# Substitutions in a minibinder against a PTS EIIA domain

The binder covers a patch of strands and loops where aromatic and aliphatic side chains lie beside polar and acidic ones. This surface belongs to the target, a PTS EIIA type-1 domain-containing protein from Coprobacillus cateniformis.

Target sequence: MMLNLFKSKKYIGLHAPVNGDIIALKDLLDTKKIGDGIAFRFDGNLIYSPCHAFVSMLSKNNHAIKLTMENGIEILIEVGLDAEKLSGTGIDVFVKVGQNVKAGDPLLQIDRQFFVSQGVELIIPMIVMKSQNYQLKIKMSGQASVLGEYVVIFK

Starting binder, 76 residues: SEDELEPKTPAEAIAQIEDIFAEAEKQGIDLSPMALRVAKKMGKRILKMPPEEQQKELPKLIILYKEIMAMALARQ

Co-folded model of the target and the binder:
């Protein structure tokens, strides 16, 4: 049995959107999004695309981005826990709805000091909204890096 | 590297980012071309601001510069 399917290039997969520590989504209390996913604690300022996709939605205040892959897989990335209360302050978005992105492209930048000052936790959920009949394998712990090993694999 | 100061102006930051991309190309390191476009656009926007506002906005470009540098080093 391969111990590290996440190194395989034969599967469709998602990279981490940040460099940071993996948090299992089920370990977050009061998560607003139910679905298969993963989260990250990070200490940087930029959030990157986990895959090749196009930007299919930006929330009103830019605290969430939806990406749609060519095969119809939909991924939602949230910028901090409860960041909606910031009303877009402290977020600089580099992309538009309809724009194509590649894995490792920068999507947005946050003002980390402002987030901390407002009590918004720097945790980044990444949720698979539509899996298009693929089965998901999801890393549950460890460290992740942008363009590193996949953290989600679609089998 | 030395204890060189990070860029102090938008023009310095852009020039250093361009140097990182040029060196990455020579070494076959695949950096995001979008990151360079974002940096150039941000730099141009900041340079059009009054000097007071440029100083307030420059940290955003410095963050991007540091992230690009870190990505290049990690892939080296």
């Amino acid at each position: 049995m391969m111990l590290n399917l996440f190194k395989s290039k034969k599967y469709i997969g998602l990279h981490a959107p940040v460099n940071g520590d993996i948090i299992a989504l089920k370990d977050l209390l009061d998560t607003k999004k139910i679905g298969d996913g993963i989260a990250f604690r990070f200490d940087g300022n930029l959030i990157y695309s986990p895959c090749h996709a196009f930007v299919s939605m930006l929330s009103k205040n830019n605290h969430a981005i939806k990406l749609t892959m060519e095969n119809g897989i939909e991924i939602l990335i949230e910028v901090g826990l409860d960041a909606e209360k910031l009303s877009g302050t402290g977020i600089d978005v580099f992309v538009k709805v309809g724009q194509n992105v590649k894995a490792g492209d920068p999507l947005l930048q946050i003002d980390r000091q402002f987030f901390v000052s407002q009590g918004v936790e720097l945790i980044i959920p990444m949720i698979v909204m539509k899996s298009q009949n693929y089965q998901l394998k999801i890393k549950m712990s460890g460290q992740a890096s942008v363009l590193g090993e996949y953290v989600v694999i679609f089998k | 590297s030395e204890d060189e100061l990070e860029p102090k102006t938008p023009a310095e930051a852009i020039a250093q980012i361009e140097d990182i991309f040029a060196e990455a190309e020579k070494q076959g390191i695949d950096l995001s071309p979008m990151a360079l476009r974002v940096a150039k656009k941000m730099g141009k926007r900041i340079l059009k601001m009054p000097p007071e506002e440029q100083q307030k906005e420059l940290p955003k470009l410095i963050i991007l510069y540091k992230e690009i540098m870190a990505m290049a080093l990690a892939r080296q």

Binder helix 2 lies over target F94 and P106, while helix 3 crosses target L46, Y48 and V146. All structures and changes in binding here come from computation, not experiment. Each mutant is built on, and compared with, the best design so far, and substitutions are always in the binder.

## S32→Y and M34→Y

Loop residue S32 hydrogen-bonds to target D105, and M34 in helix 2 rests against target F94 and D105. What do two tyrosines do to binding?

Result: They greatly impair predicted binding, and no reliable complex emerges. Lost hydrogen bonding or crowding could be responsible.

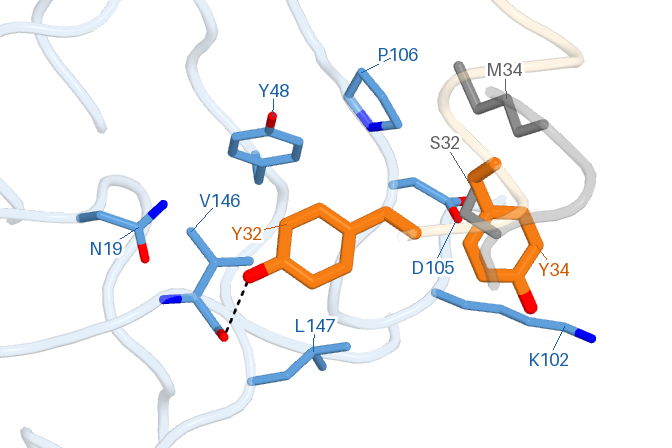
S32→Y and M34→Y near target D105 and P106, with old side chains gray, new ones orange and target residues blue. Only one of the repeated predictions is pictured each time, with dashes for its possible hydrogen bonds; a bond that most other predictions lack is treated as absent in the text.

## A39→F

A39 in helix 2 has no steady contact with the target. Does phenylalanine hurt or help?

Result: It hurts badly in the prediction, leaving the binder's placement uncertain. The ring may lack room among its present neighbours.

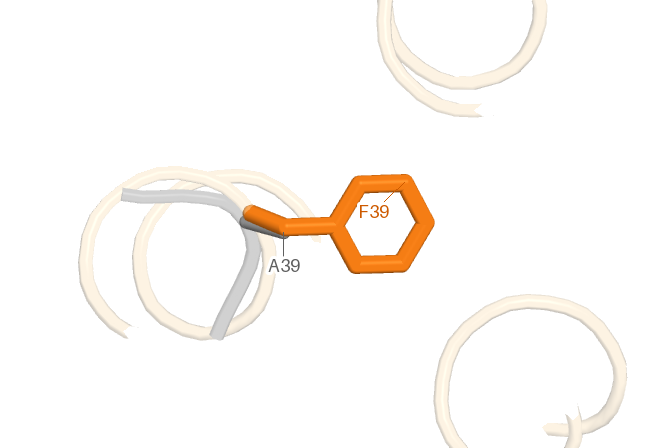
A39→F, with no target residue near enough to draw.

## M42→L and I63→E

M42 in helix 2 touches target F94, and I63 in helix 3 touches target N45 and Q109. Would this mutant lose grip?

Result: Yes, its predicted grip loosens sharply. L42 only grazes target Q109, and E63 keeps only target N45. Binder M71 leaves target Y48, although binder K60 and L64 settle against target Q109 and L46. Lost nonpolar contact may outweigh those gains.

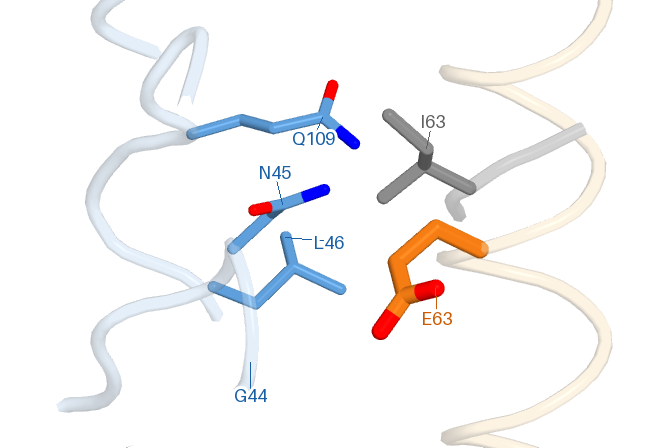
I63→E beside target N45, L46 and Q109.

## M34→R and K60→S

M34 meets target F94 and D105. K60 in helix 3 forms a salt bridge with target D92 and a backbone hydrogen bond with target Q109. Does the mutant bind less or more avidly?

Result: Far less avidly, as modelled, with no dependable placement. Both substitutions alter contacting side chains, so neither can be singled out.

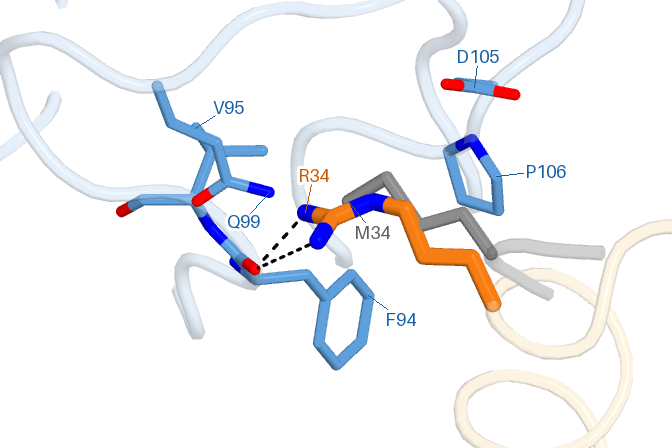
M34→R near target F94, D105 and P106.

## V38→A and R75→K

V38 in helix 2 leans on target F94, while R75 in helix 3 brushes target L147. What does this pair do to binding?

Result: It impairs predicted binding. Both positions keep their partners, but binder M34 loses target F94, and binder M71 loses target Y48 and V146. New contacts, including a salt bridge from binder R45 to target D92, apparently fail to compensate.

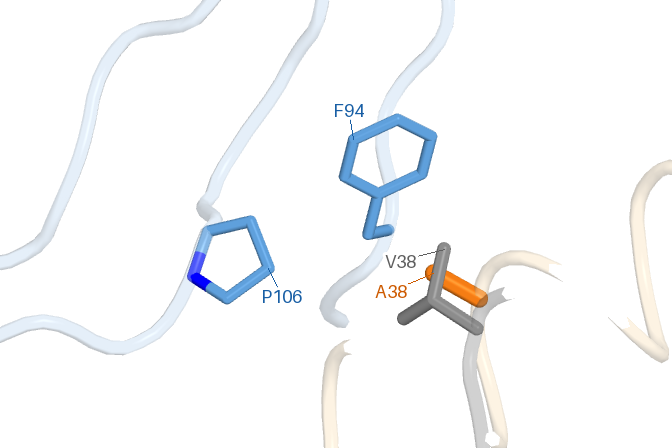
V38→A beside target F94 and P106.

## M71→L

M71 in helix 3 lies against target Y48 and V146. Does leucine hurt or help?

Result: It hurts predicted binding. L71 touches the same residues, so the contacts do not explain the loss. Flexible, unbranched methionine may simply fit better.

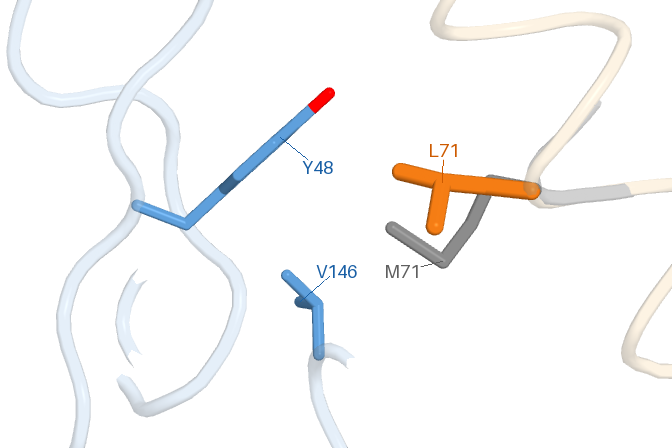
M71→L beside target Y48 and V146.

## M42→V and L64→I

M42 contacts target F94, and L64 in helix 3 skims target L46 and Q109. Would these substitutions cost grip?

Result: Yes, the computed grip is much looser and the binding position unclear. Both new side chains branch close to the backbone, which may disturb helix packing.

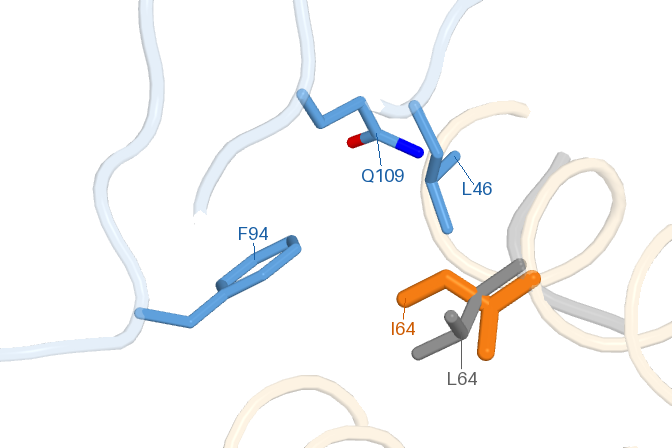
L64→I near target L46, F94 and Q109.

## S32→K and I63→Y

S32 hydrogen-bonds to target D105, and I63 sits against target N45 and Q109. Is binding less or more avid?

Result: Much less avid, by prediction, and no trustworthy complex forms. Lysine could in principle pair with aspartate, but either larger side chain may be hard to accommodate.

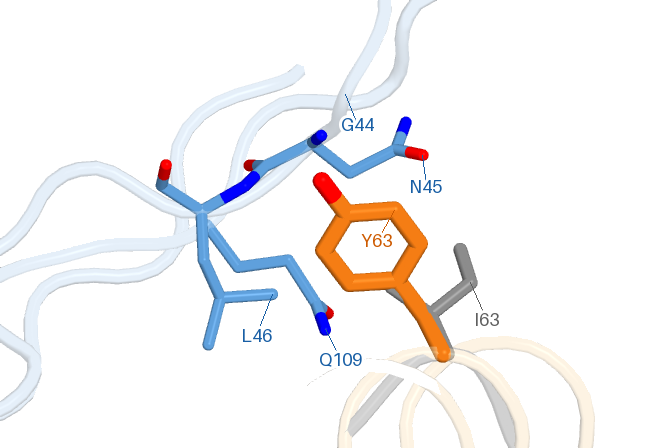
I63→Y laid onto the earlier design's pose, near target N45, L46 and Q109.

## S32→G

Glycine removes the side chain of S32, the loop's hydrogen-bond partner for target D105. What happens to binding?

Result: Predicted binding is severely impaired, with no settled placement. This lone substitution shows that the serine matters, probably through its hydrogen bond or by keeping the loop less mobile than glycine does.

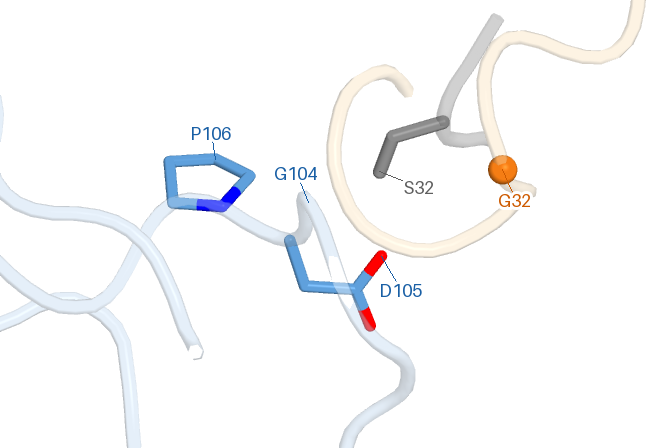
S32→G beside target G104, D105 and P106.

## A35→G and V38→W

In helix 2, A35 touches target P106 and V38 touches target F94. Does the pair hurt or help?

Result: It hurts predicted binding greatly, and the binder cannot be placed reliably. Glycine may destabilize the helix, and tryptophan may be too bulky for this close approach.

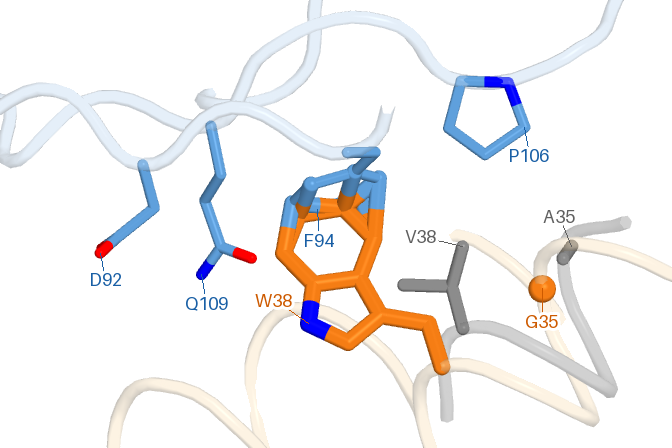
A35→G and V38→W near target F94 and P106.

## F21→Y and R75→Q

F21 in helix 1 makes no lasting target contact, and R75 just reaches target L147. Would this mutant lose grip?

Result: No, its predicted grip tightens, and both substitutions are carried forward. Y21 stays off the target, Q75 still only brushes target L147, and binder L64 gains contact with target F94. A subtle repacking is plausible, but neither substitution can be credited alone.

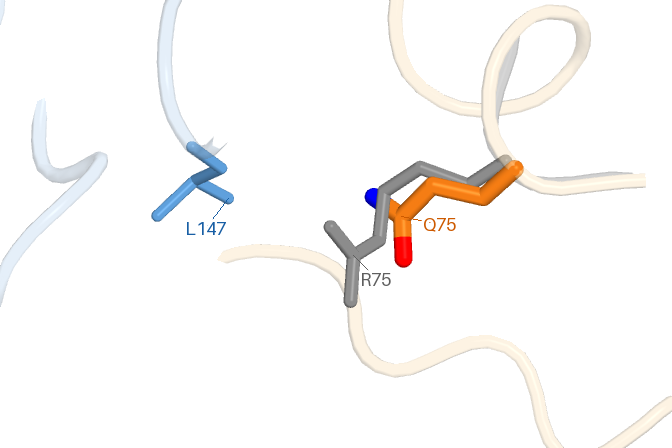
R75→Q beside target L147.

## M42→E

M42 rests on the ring of target F94. With glutamate there, does the binder hold less or more avidly?

Result: Far less avidly, as computed. E42 makes no steady target contact. Its negative charge probably suits neither the nonpolar ring nor nearby target D92.

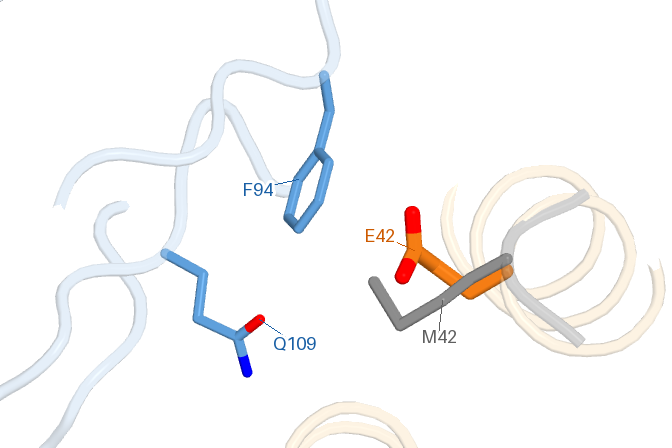
M42→E near target F94 and Q109.

## Q27→R and A39→F

Neither Q27 in helix 1 nor A39 in helix 2 consistently touches the target. What do these substitutions do to binding?

Result: They strongly impair predicted binding, leaving the complex ill-defined. Crowding by F39 would fit its earlier failure, though R27 may contribute.

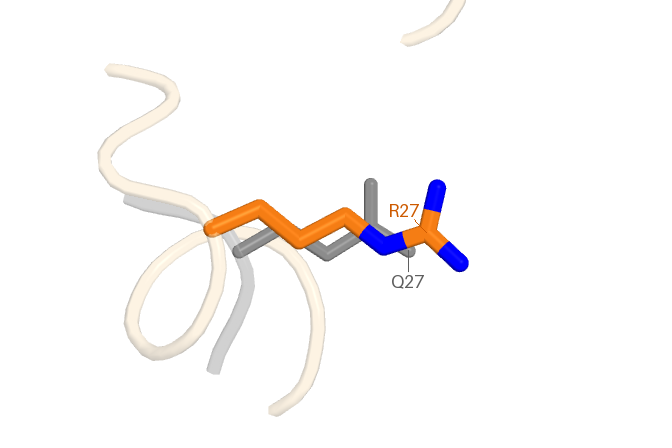
Q27→R, with no target residue within drawing range.

## Q16→F and L64→G

Q16 in helix 1 has no regular target partner, whereas L64 now contacts target L46 and F94. Does the pair hurt or help?

Result: It helps predicted binding, and both substitutions are kept. Neither new residue steadily touches the target. However, binder M34 and V38 gain target P106, and binder E67 settles against target Y48. Binder M42 loses target F94, and binder K60 loses its salt bridge to target D92. Removing leucine may let the helices reseat, although F16 could also play a part.

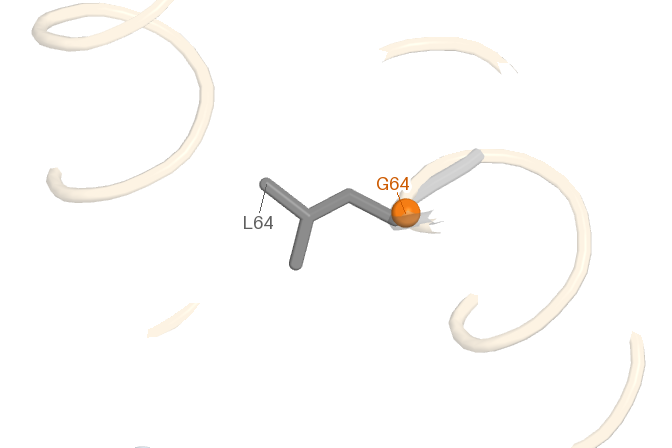
L64→G, with the old binder laid onto the new pose and no target residue close enough to draw.

## S32→N and K60→A

S32 nestles against target D105 and hydrogen-bonds to it, while K60 now only grazes target N45. Would the mutant lose grip?

Result: Yes, its modelled grip loosens greatly, with no convincing placement. Given the effect of S32→G, losing serine is the likelier cause, though this pair cannot prove it.

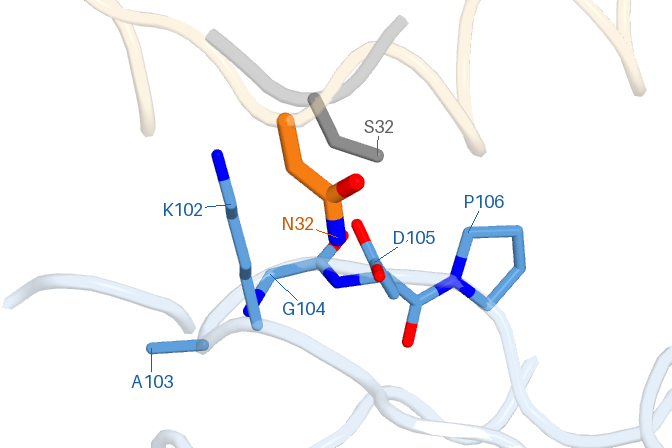
S32→N laid onto the earlier design's pose, near target G104, D105 and P106.

## M42→L and A74→R

M42 now lightly touches target Q109, and A74 in helix 3 skims target L147 and G148. Does this mutant bind less or more avidly?

Result: About equally avidly, by prediction, so neither substitution is kept. L42 contacts target F94 and Q109, and R74 hydrogen-bonds to target S145 and the backbone of target V146. Binder M34 gains target V95, and binder R45 forms a salt bridge with target D92. The cost of stripping water from polar groups may offset these gains.

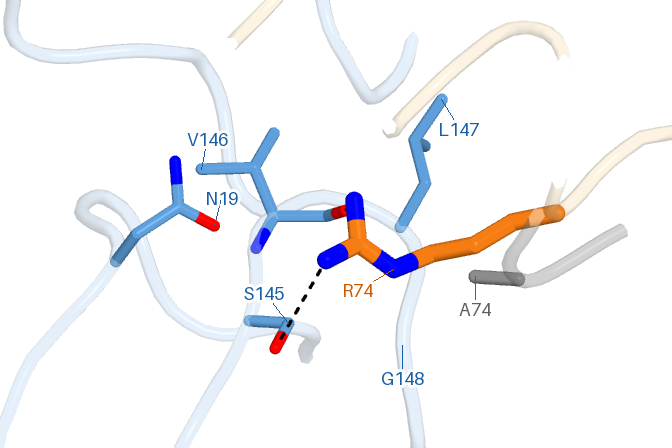
A74→R near target S145, V146 and L147.

## A39→F

A39 still lacks a steady target contact, in a binder now carrying F16, Y21, G64 and Q75. What does phenylalanine do to binding here?

Result: It enhances predicted binding and is kept. F39 lies against target L46, a nonpolar partner that binder L64 once touched. Both earlier mutants with F39 retained L64, which suggests that G64 makes room for the ring, although no mutant separates its effect from that of F16.

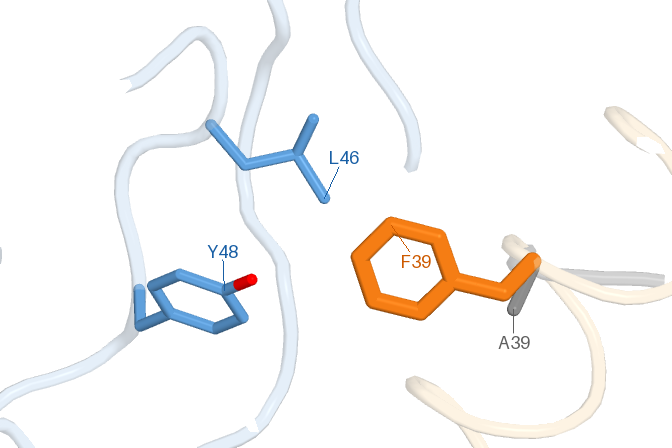
A39→F beside target L46 and Y48.

## The best design and what the target wants

Best design overall: SEDELEPKTPAEAIAFIEDIYAEAEKQGIDLSPMALRVFKKMGKRILKMPPEEQQKELPKLIIGYKEIMAMALAQQ

It carries Q16→F, F21→Y, A39→F, L64→G and R75→Q. Its predicted binding is far better than that of the starting binder, and its interface is modelled with confidence.

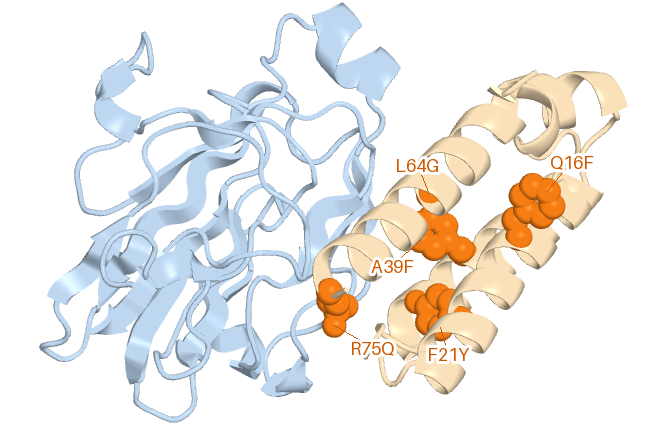
The whole final complex, with the target pale blue, the binder pale orange and side chains that differ from the start as orange spheres.

The predictions favor a nonpolar face on helix 2. Binder M34 and V38 cover target F94 and P106, small A35 fits against that proline, and aromatic F39 reaches target L46. That ring pays off only in the design with glycine at binder position 64, so a bulky residue is worth retesting once its surroundings change.

On helix 3, the predictions prefer methionine to leucine at position 71, which ends up against target Y48, V146 and L147, with binder Q75 also resting on that leucine. Hydrogen bonds join binder S32 to target D105 and binder E67 to target Y48. Every mutant that replaces S32 fares far worse, while E67 is never varied.

The predictions argue against replacing that serine, putting a negative charge at binder position 42, or combining F39 with L64. They favor close nonpolar fit with a few well-placed hydrogen bonds, and extra contacts alone do not ensure a gain.